# Reading a nanobody interface on an AtzH-like protein

The target is an AtzH-like domain-containing protein from Actinoplanes, possibly represented here by just one domain.

Target sequence: MDADVIAEVGTAFEAYEKALIRNDVDAIIGFFAGDAVRYGLADMQIGLEEQRRWRLAQPPLPPGRRLKDTIIQAYGPDVAVVNTLFGYPGSEVLGRQSQTWVRLPEGWRIVAAHVSEPRGQPT

Starting nanobody sequence: QVQLVETGGGLVQPGGSLRLSCAASGFTISDRLMGWARQVPGKGLEWVSYIETDGNIDYQDSVKGRFTISRDNAKSTVYLQMNSLKPEDTAVYYCATIKEYPYSLNYEISWGQGTQVTVSS

The two are predicted to dock like this:
């Protein structure tokens, strides 16, 4: 795996997560490619205009978001995949976030994103 | 019913101070995350500060050292003391509480009506 790719994507991913926590909608959508597809827990957006409209209509995420077991895998100089677990202080459930990043002329961009929650929680 | 009522907004000069108050009813404020969010028109709501159920407090970087969140559990009231105000602090400020569920990523946010803070000379 290319250590330079992993470091670059890691830096971009950290900046994305900071923008997400702030609910800085302009910054968030700037991390996505123009034709990116995002599947959220209960929502979906194709392209930046759909995502902007959706994020402006949503409340911010709960505070205290933490990441766990983040894995960045490089596949040549221009493609990487980021997988992470995430959680909030008020829940024992860890969500799952997967992102495909590509190096475009304008920089590293997310082209596909998926968020899920495990099914069948213990009670 | 959960109700949150903000007071204390207004017009203030740069460098000035305001204290926002949030009177809460319908729940025990120490049992939930309590916080302040703000919204500039055309932007998303952003957290400014919050107090977690364990008492931990956090602030957005742009307000650290200038804003102080506090609560009075006996009065069911949360406060935001805002000092050294800047024009970029101009926004509608909302009190909020979050109900989270221990076995789900679902959550519910209850908002107050909001109070306008305008920092202008």
């Amino acid at each position: 795996m290319d250590a330079d790719v992993i470091a670059e994507v890691g830096t971009a991913f950290e900046a994305y997560e900071k923008a997400l926590i702030r609910n800085d909608v302009d910054a968030i959508i700037g991390f996505f490619a123009g034709d990116a597809v995002r599947y959220g827990l209960a929502d979906m957006q194709i392209g930046l205009e759909e995502q902007r409209r959706w994020r402006l209509a949503q409340p911010p995420l709960p505070p205290g978001r933490r990441l766990k077991d983040t894995i960045i895998q490089a596949y040549g100089p221009d493609v990487a995949v980021v997988n992470t677990l995430f959680g909030y202080p008020g829940s024992e459930v860890l969500g799952r976030q997967s992102q495909t990043w590509v190096r475009l002329p304008e920089g590293w961009r997310i082209v596909a994103a998926h968020v899920s929650e495990p099914r069948g929680q213990p009670t | 019913q959960v109700q949150l009522v903000e007071t204390g907004g207004g017009l203030v000069q740069p460098g000035g101070s305001l204290r926002l108050s949030c009177a809460a009813s319908g729940f025990t404020i120490s049992d939930r995350l309590m916080g302040w969010a703000r919204q500039v028109p055309g932007k998303g709501l952003e957290w400014v500060s919050y107090i977690e159920t364990d008492g931990n407090i956090d602030y957005q970087d742009s307000v650290k050292g200038r804003f102080t969140i506090s609560r009075d559990n006996a009065k069911s009231t949360v406060y935001l003391q805002m000092n050294s105000l800047k024009p970029e602090d101009t926004a509608v400020y909302y009190c909020a509480t979050i109900k989270e569920y221990p076995y789900s990523l679902n959550y519910e946010i209850s908002w107050g009506q909001g109070t306008q803070v305008t920092v202008s000379s």

The site centres on two target loops, a proline-rich stretch from Pro59 to Gly64 and another from Tyr88 to Val93, together with nearby Leu41, Phe86 and Glu117. Numbering runs sequentially along each chain, not by an antibody scheme.

All structures and binding effects described here are computed; none has been measured. Each candidate mutates the nanobody and is compared with the reference, the best design so far, which is replaced only when a candidate surpasses it.

## Candidate 1

The CDR3 pair p.Ser104Asn/p.Leu105Pro is predicted to be strongly deleterious. In the reference, binder Ser104 hydrogen-bonds to target Ser91, while binder Leu105 rests against target Leu41, Phe86 and Val93 and makes a backbone hydrogen bond to target Glu117. The candidate cannot be placed reliably, so its contacts are unknown. Proline lacks a backbone NH and restricts loop shape, which may contribute.

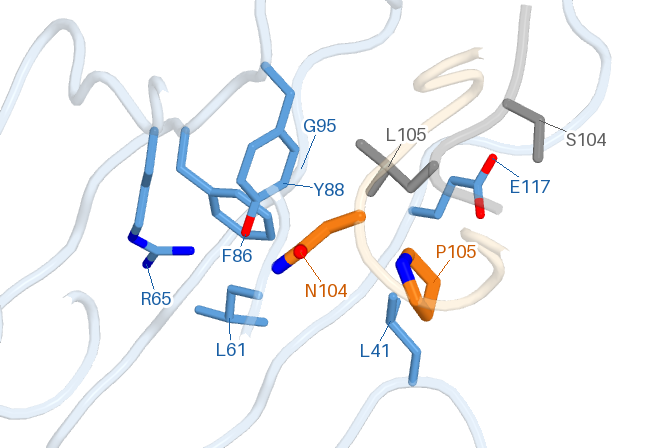
The p.Ser104Asn/p.Leu105Pro variant is laid onto the earlier pose near target Leu41, Phe86 and Glu117, with old side chains gray, new ones orange and target residues blue. In every panel, a dashed line is a polar contact in that particular model; the text goes by what most predictions agree on, which may be fewer bonds.

## Candidate 2

With p.Glu100Phe/p.Tyr101Ala, also in CDR3, the design is superior by the score and becomes the reference. Binder Glu100 touches and hydrogen-bonds to target Gly90; phenylalanine instead meets target Pro62, Tyr88 and Pro89, ring-shaped partners that suit an aromatic group. Binder Ala101 keeps the backbone hydrogen bond to target Ser91. Binder Glu52 gains a salt bridge to target Arg66, while binder Lys43 loses one to target Asp26.

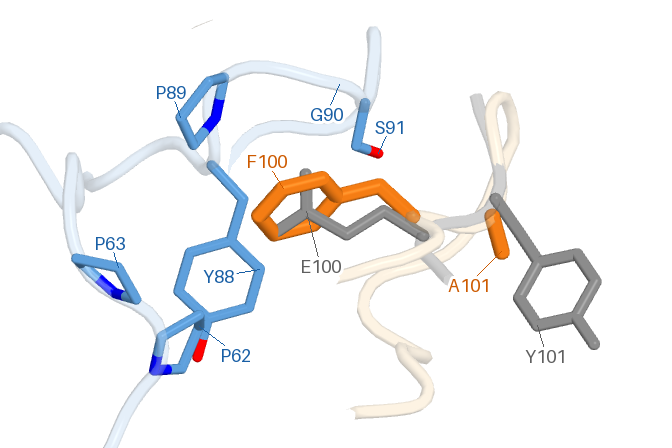
The p.Glu100Phe/p.Tyr101Ala mutations appear beside target Pro62, Tyr88, Pro89 and Ser91.

## Candidate 3

Combining p.Leu33Val/p.Tyr50Met, in CDR1 and CDR2 respectively, is expected to reduce affinity sharply. Both original side chains lie against target Pro63. The shorter valine hardly reaches it, and methionine keeps that contact but loses target Gly64. The salt bridge to target Arg66 and two contacts with target Tyr88 also vanish, suggesting a wider loosening.

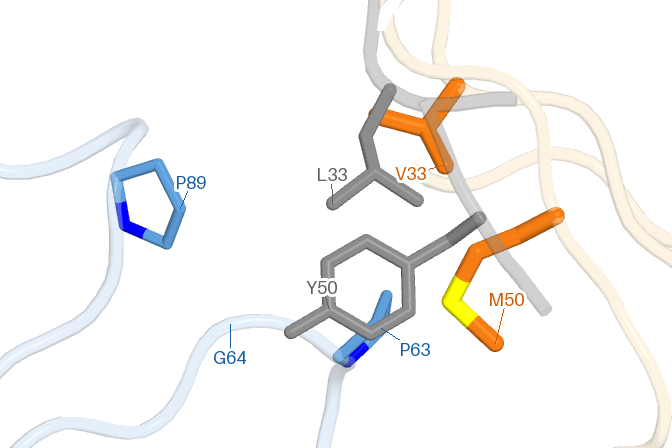
Target Pro63 and Gly64 are drawn with p.Leu33Val/p.Tyr50Met.

## Candidate 4

The p.Phe100Pro/p.Ala101Glu candidate is inferior by the score. Binder Pro100 touches only target Gly90, giving up the ring partners of phenylalanine, while binder Glu101 preserves the backbone bond to target Ser91. Lost packing is a plausible cause, although the pair cannot be separated here.

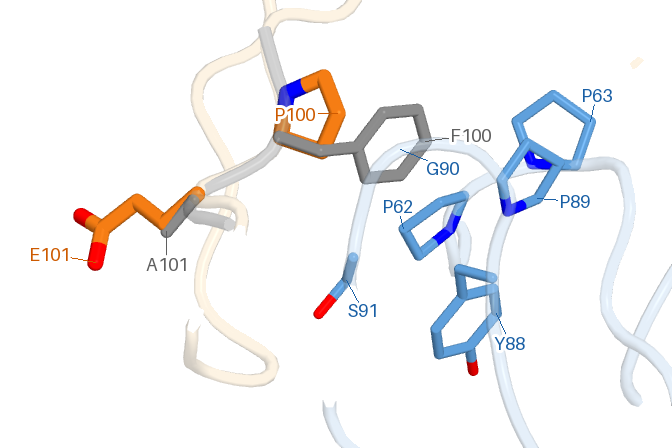
The p.Phe100Pro/p.Ala101Glu mutations are shown near target Pro62, Tyr88, Gly90 and Ser91.

## Candidate 5

For p.Ile98Val/p.Leu105Tyr, both in CDR3, the predicted effect is strongly deleterious. Valine, one carbon shorter, retains target Pro62 but loses Pro63. Tyrosine still touches target Leu41 and Glu117, but loses Phe86, Tyr88, Val93 and the backbone hydrogen bond. Its long, flat ring may fit this hydrophobic patch less well than branched leucine.

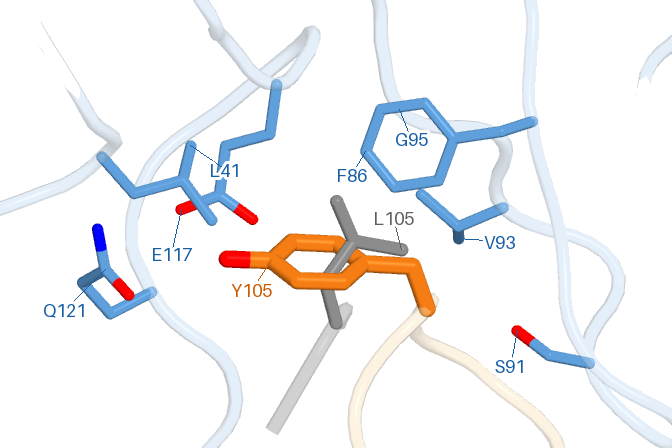
The p.Leu105Tyr mutation is shown among target Leu41, Phe86, Val93 and Glu117.

## Candidate 6

Introducing p.Phe100Leu/p.Pro102Thr is expected to reduce affinity. Leucine keeps target Pro62 and Tyr88 but misses Pro89. In CDR3, threonine preserves the main-chain hydrogen bond to target Glu92 and adds packing there. That gain may not offset a smaller hydrophobic surface and a more flexible loop.

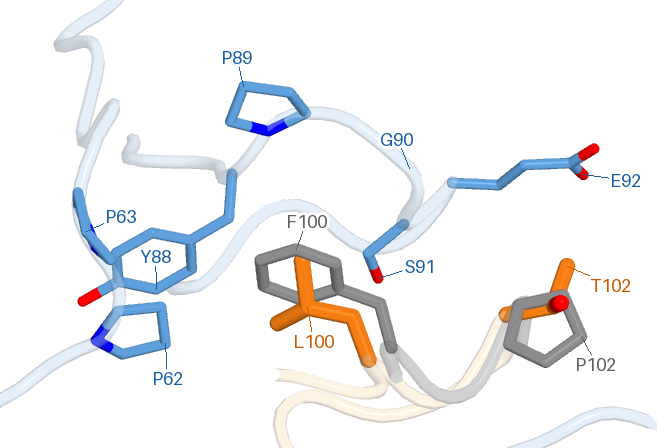
Target Pro62, Tyr88, Pro89 and Glu92 accompany p.Phe100Leu/p.Pro102Thr.

## Candidate 7

On its own, p.Ser104Arg is markedly inferior by the score. Arginine keeps the backbone bond to target Ser91 and adds a salt bridge to target Glu117. However, binder Phe100 loses target Pro89, and binder Tyr107 loses target Tyr88. The bulky side chain may disturb neighbouring packing, so an attractive charge pair is not enough.

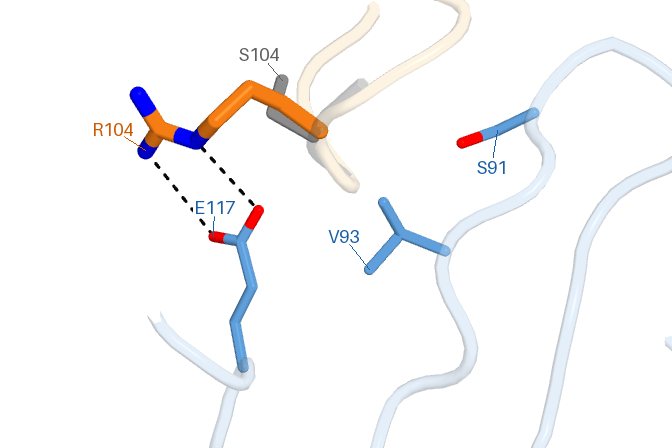
The p.Ser104Arg mutation appears with target Ser91, Val93 and Glu117.

## Candidate 8

The pair p.Pro102Glu/p.Leu105Gly is predicted to be deleterious. Glycine keeps the backbone bond to target Glu117 but loses all of leucine's hydrophobic contacts. Binder Glu102 adds a main-chain bond to target Val93, yet brings negative charge close to target Glu92. Either the emptied patch or the repulsion could be responsible.

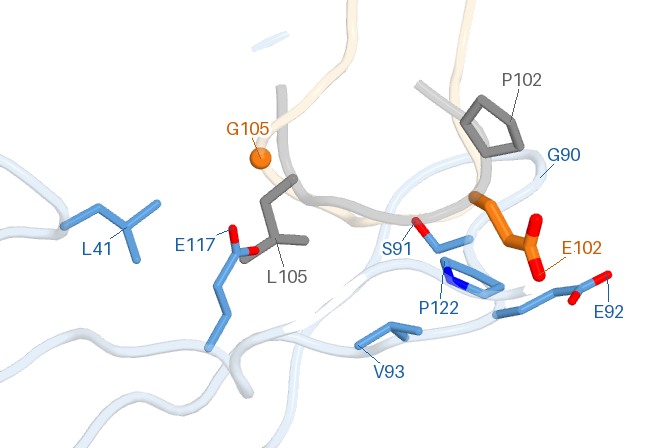
The p.Pro102Glu/p.Leu105Gly mutations are drawn near target Leu41, Glu92, Val93 and Glu117.

## Candidate 9

Affinity is expected to fall with p.Ile98Tyr/p.Ser104Thr. Tyrosine retains packing on target Pro62 and Pro63 and adds hydrogen bonds to the target backbone at Pro63 and Pro89. Threonine bonds to target Glu117 in place of Ser91. Meanwhile, binder Ala101 and Pro102 lose their backbone bonds to target Ser91 and Glu92, suggesting that the new interactions come at the cost of CDR3 alignment.

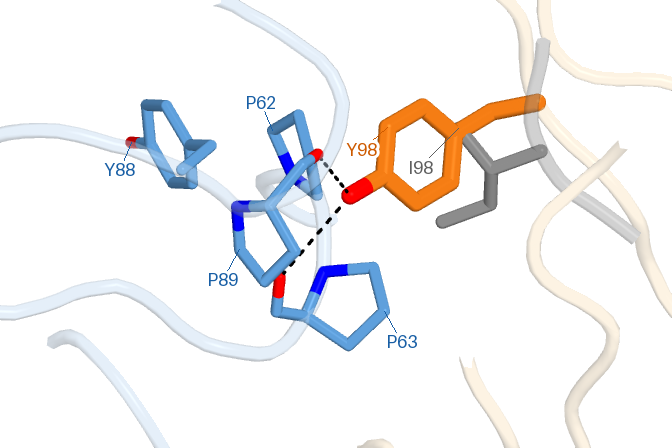
The p.Ile98Tyr mutation is shown beside target Pro62, Pro63 and Pro89.

## Candidate 10

The p.Asn56Gln/p.Tyr107Phe design is inferior by the score. In CDR2, either amide only grazes target Arg66. In CDR3, removing the tyrosine hydroxyl preserves contact with target Pro62 but loses Tyr88, which binder Leu105 also stops touching. The visible changes thus centre on CDR3.

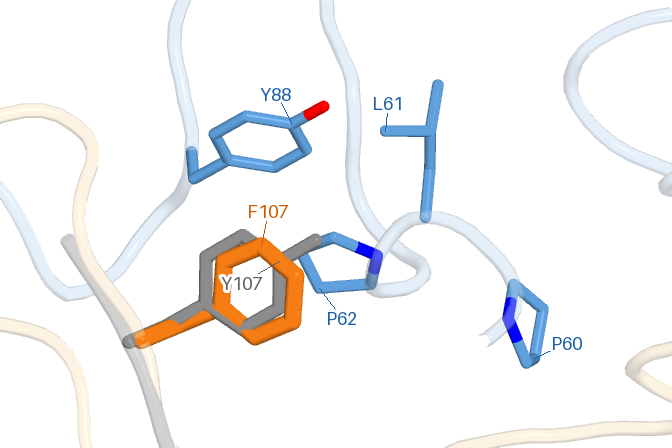
Target Pro62 and Tyr88 are drawn with p.Tyr107Phe.

## Candidate 11

The reversion p.Phe100Glu is predicted to be deleterious. Glutamate exchanges target Pro62, Tyr88 and Pro89 for Gly90 alone, and the salt bridge to target Arg66 disappears. Because binder Ala101 stays in place, this comparison isolates phenylalanine's advantage over glutamate, probably a better match to a nonpolar surface.

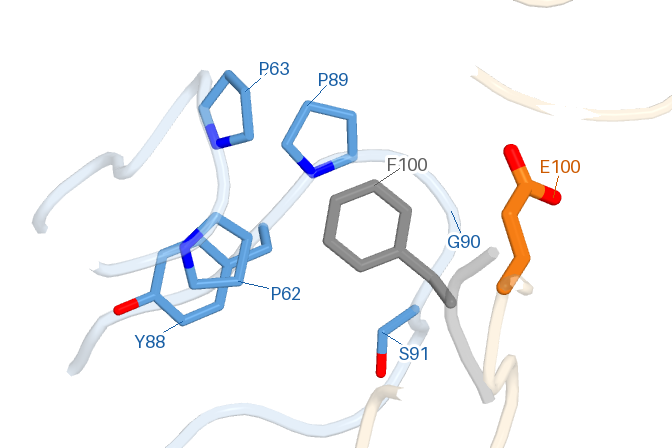
The p.Phe100Glu mutation appears near target Pro62, Tyr88, Pro89 and Gly90.

## Candidate 12

Together, p.Phe100Gly/p.Pro102Lys are expected to reduce affinity. Lysine keeps the main-chain bond to target Glu92 and adds a salt bridge to it, but glycine makes no lasting contact. Binder Leu105 and Tyr107 also lose target Tyr88, hinting that the phenylalanine ring helps organise its neighbours.

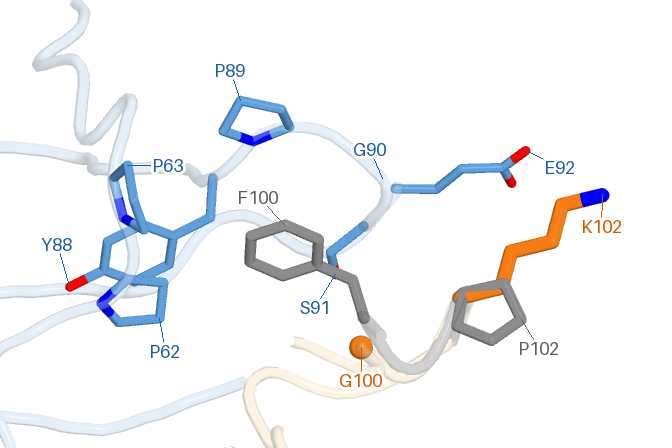
The p.Phe100Gly/p.Pro102Lys mutations are shown with target Pro62, Tyr88 and Glu92.

## Candidate 13

Taken alone, p.Phe100Leu is inferior by the score. Leucine touches target Pro62 and Gly90, losing Tyr88 and Pro89, and the salt bridge to target Arg66 breaks. Hydrophobicity alone seems insufficient; a broad ring probably spans the two target loops better.

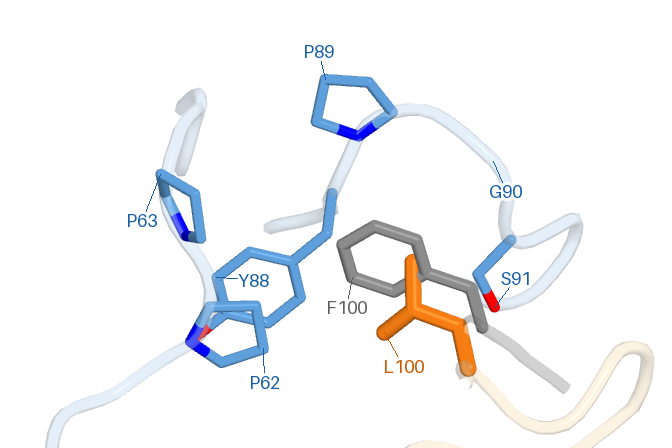
Target Pro62, Tyr88, Pro89 and Gly90 surround p.Phe100Leu.

## Candidate 14

The single mutation p.Tyr107Phe is predicted to be deleterious. As in candidate 10, the ring stays on target Pro62, while both it and binder Leu105 lose target Tyr88. The hydroxyl therefore appears useful, perhaps for positioning, although no hydrogen bond to the target explains its effect.

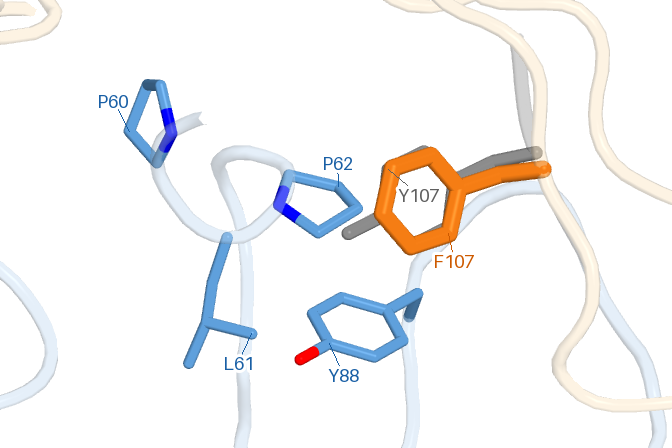
The p.Tyr107Phe mutation is drawn beside target Pro60, Pro62 and Tyr88.

## Candidate 15

Late in CDR3, p.Ile109Lys is expected to reduce affinity. Isoleucine only brushes target Pro59 and Pro60, whereas lysine packs against Pro59. However, binder Ile98 loses target Pro62 and Pro63, and binder Phe100 loses target Pro89. Isoleucine may matter mainly by supporting the loop's shape.

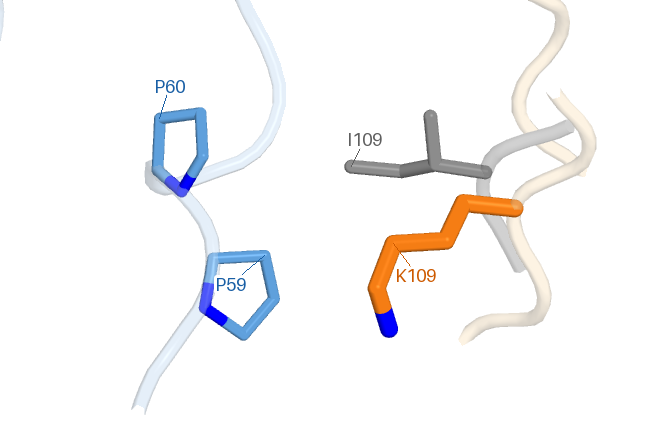
The p.Ile109Lys mutation appears next to target Pro59 and Pro60.

## Candidate 16

In CDR2, p.Tyr50His is expected to enhance affinity, and this candidate becomes the reference. The smaller ring keeps contact with target Pro63 and gives up Gly64. No new interaction accounts for the gain, so the contacts leave it unexplained.

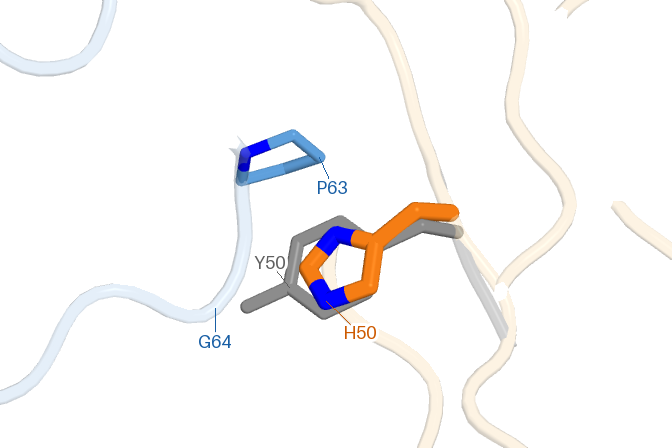
Target Pro63 and Gly64 are shown with p.Tyr50His.

## Candidate 17

The p.Phe100Tyr/p.Leu105Tyr combination is greatly inferior by the score. Binder Tyr100 retains phenylalanine's ring partners, loses target Gly90 and adds a hydrogen bond to the target backbone at Pro63. Binder Tyr105 loses target Tyr88, Val93 and the backbone bond to target Glu117. The resemblance to candidate 5 casts suspicion on Tyr105, though neither candidate isolates it.

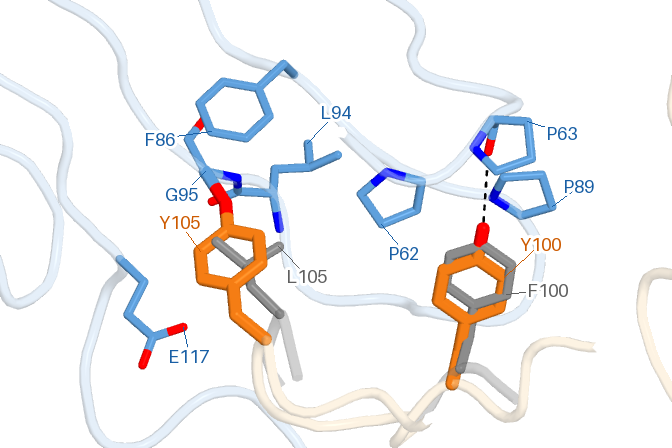
The p.Phe100Tyr/p.Leu105Tyr mutations are drawn near target Pro63, Phe86, Pro89 and Glu117.

## Candidate 18

A large reduction in affinity is expected from p.Leu33Phe/p.Ser104Leu. Binder Phe33 still meets target Pro63. Binder Leu104 abandons target Ser91 for Leu41, Phe86, Tyr88 and Glu117, the patch that binder Leu105 occupies in the reference. This suggests a shifted CDR3, and the salt bridge to target Arg66 is lost too.

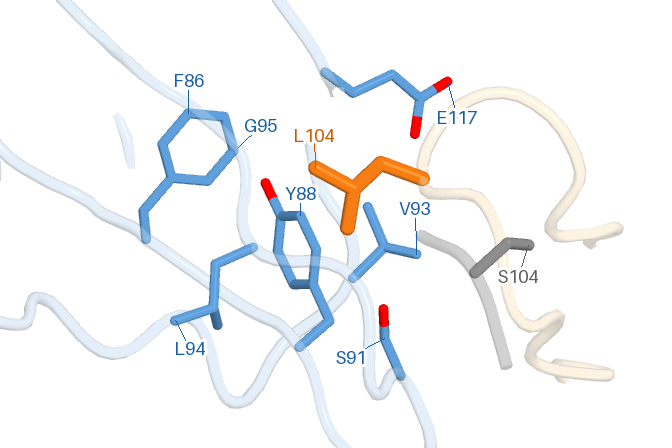
The old binder is laid onto the new pose to show p.Ser104Leu near target Phe86, Tyr88, Ser91 and Glu117.

## The resulting design

Candidate 16 is the best overall, carrying p.Tyr50His/p.Glu100Phe/p.Tyr101Ala. It is superior to the starting design by the score, and its predicted interface has moderate confidence.

Final nanobody sequence: QVQLVETGGGLVQPGGSLRLSCAASGFTISDRLMGWARQVPGKGLEWVSHIETDGNIDYQDSVKGRFTISRDNAKSTVYLQMNSLKPEDTAVYYCATIKFAPYSLNYEISWGQGTQVTVSS

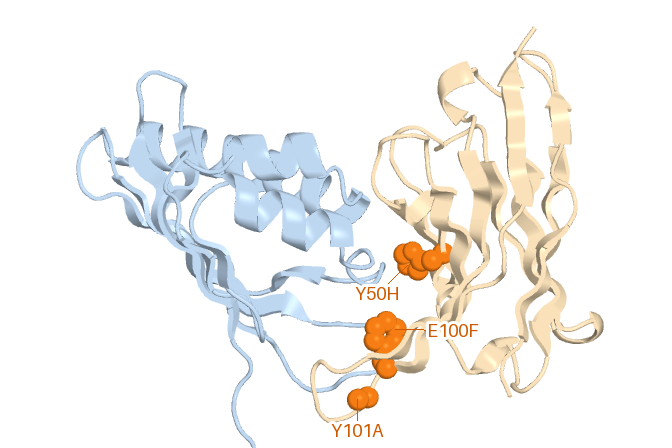
The final complex shows the target in pale blue, the binder in pale orange and the side chains that differ from the start as orange spheres.

## What the target asks of a binder

The predictions favor nonpolar and ring-shaped side chains around the target's proline-rich loop. Binder Leu33, His50 and Ile98 meet target Pro63, while framework residues Leu45, Trp47 and Trp111 cover target Pro60. Binder Phe100 links target Pro62 with Tyr88 and Pro89, outperforming both leucine and glutamate, and binder position 107 prefers tyrosine to phenylalanine.

They also favor preserving the CDR3 backbone bonds from binder Ala101, Pro102 and Ser104 to target Ser91 and Glu92. Small serine appears to suit position 104, and branched leucine suits position 105 against target Leu41, Phe86 and Val93, although Leu105 is only ever changed alongside another residue. Binder Glu52 supplies a salt bridge to target Arg66.

The computed results argue against bulk at binder position 104, tyrosine, proline or glycine at 105, lysine at 109, and any new salt bridge or hydrogen bond gained at the expense of existing packing or backbone pairing.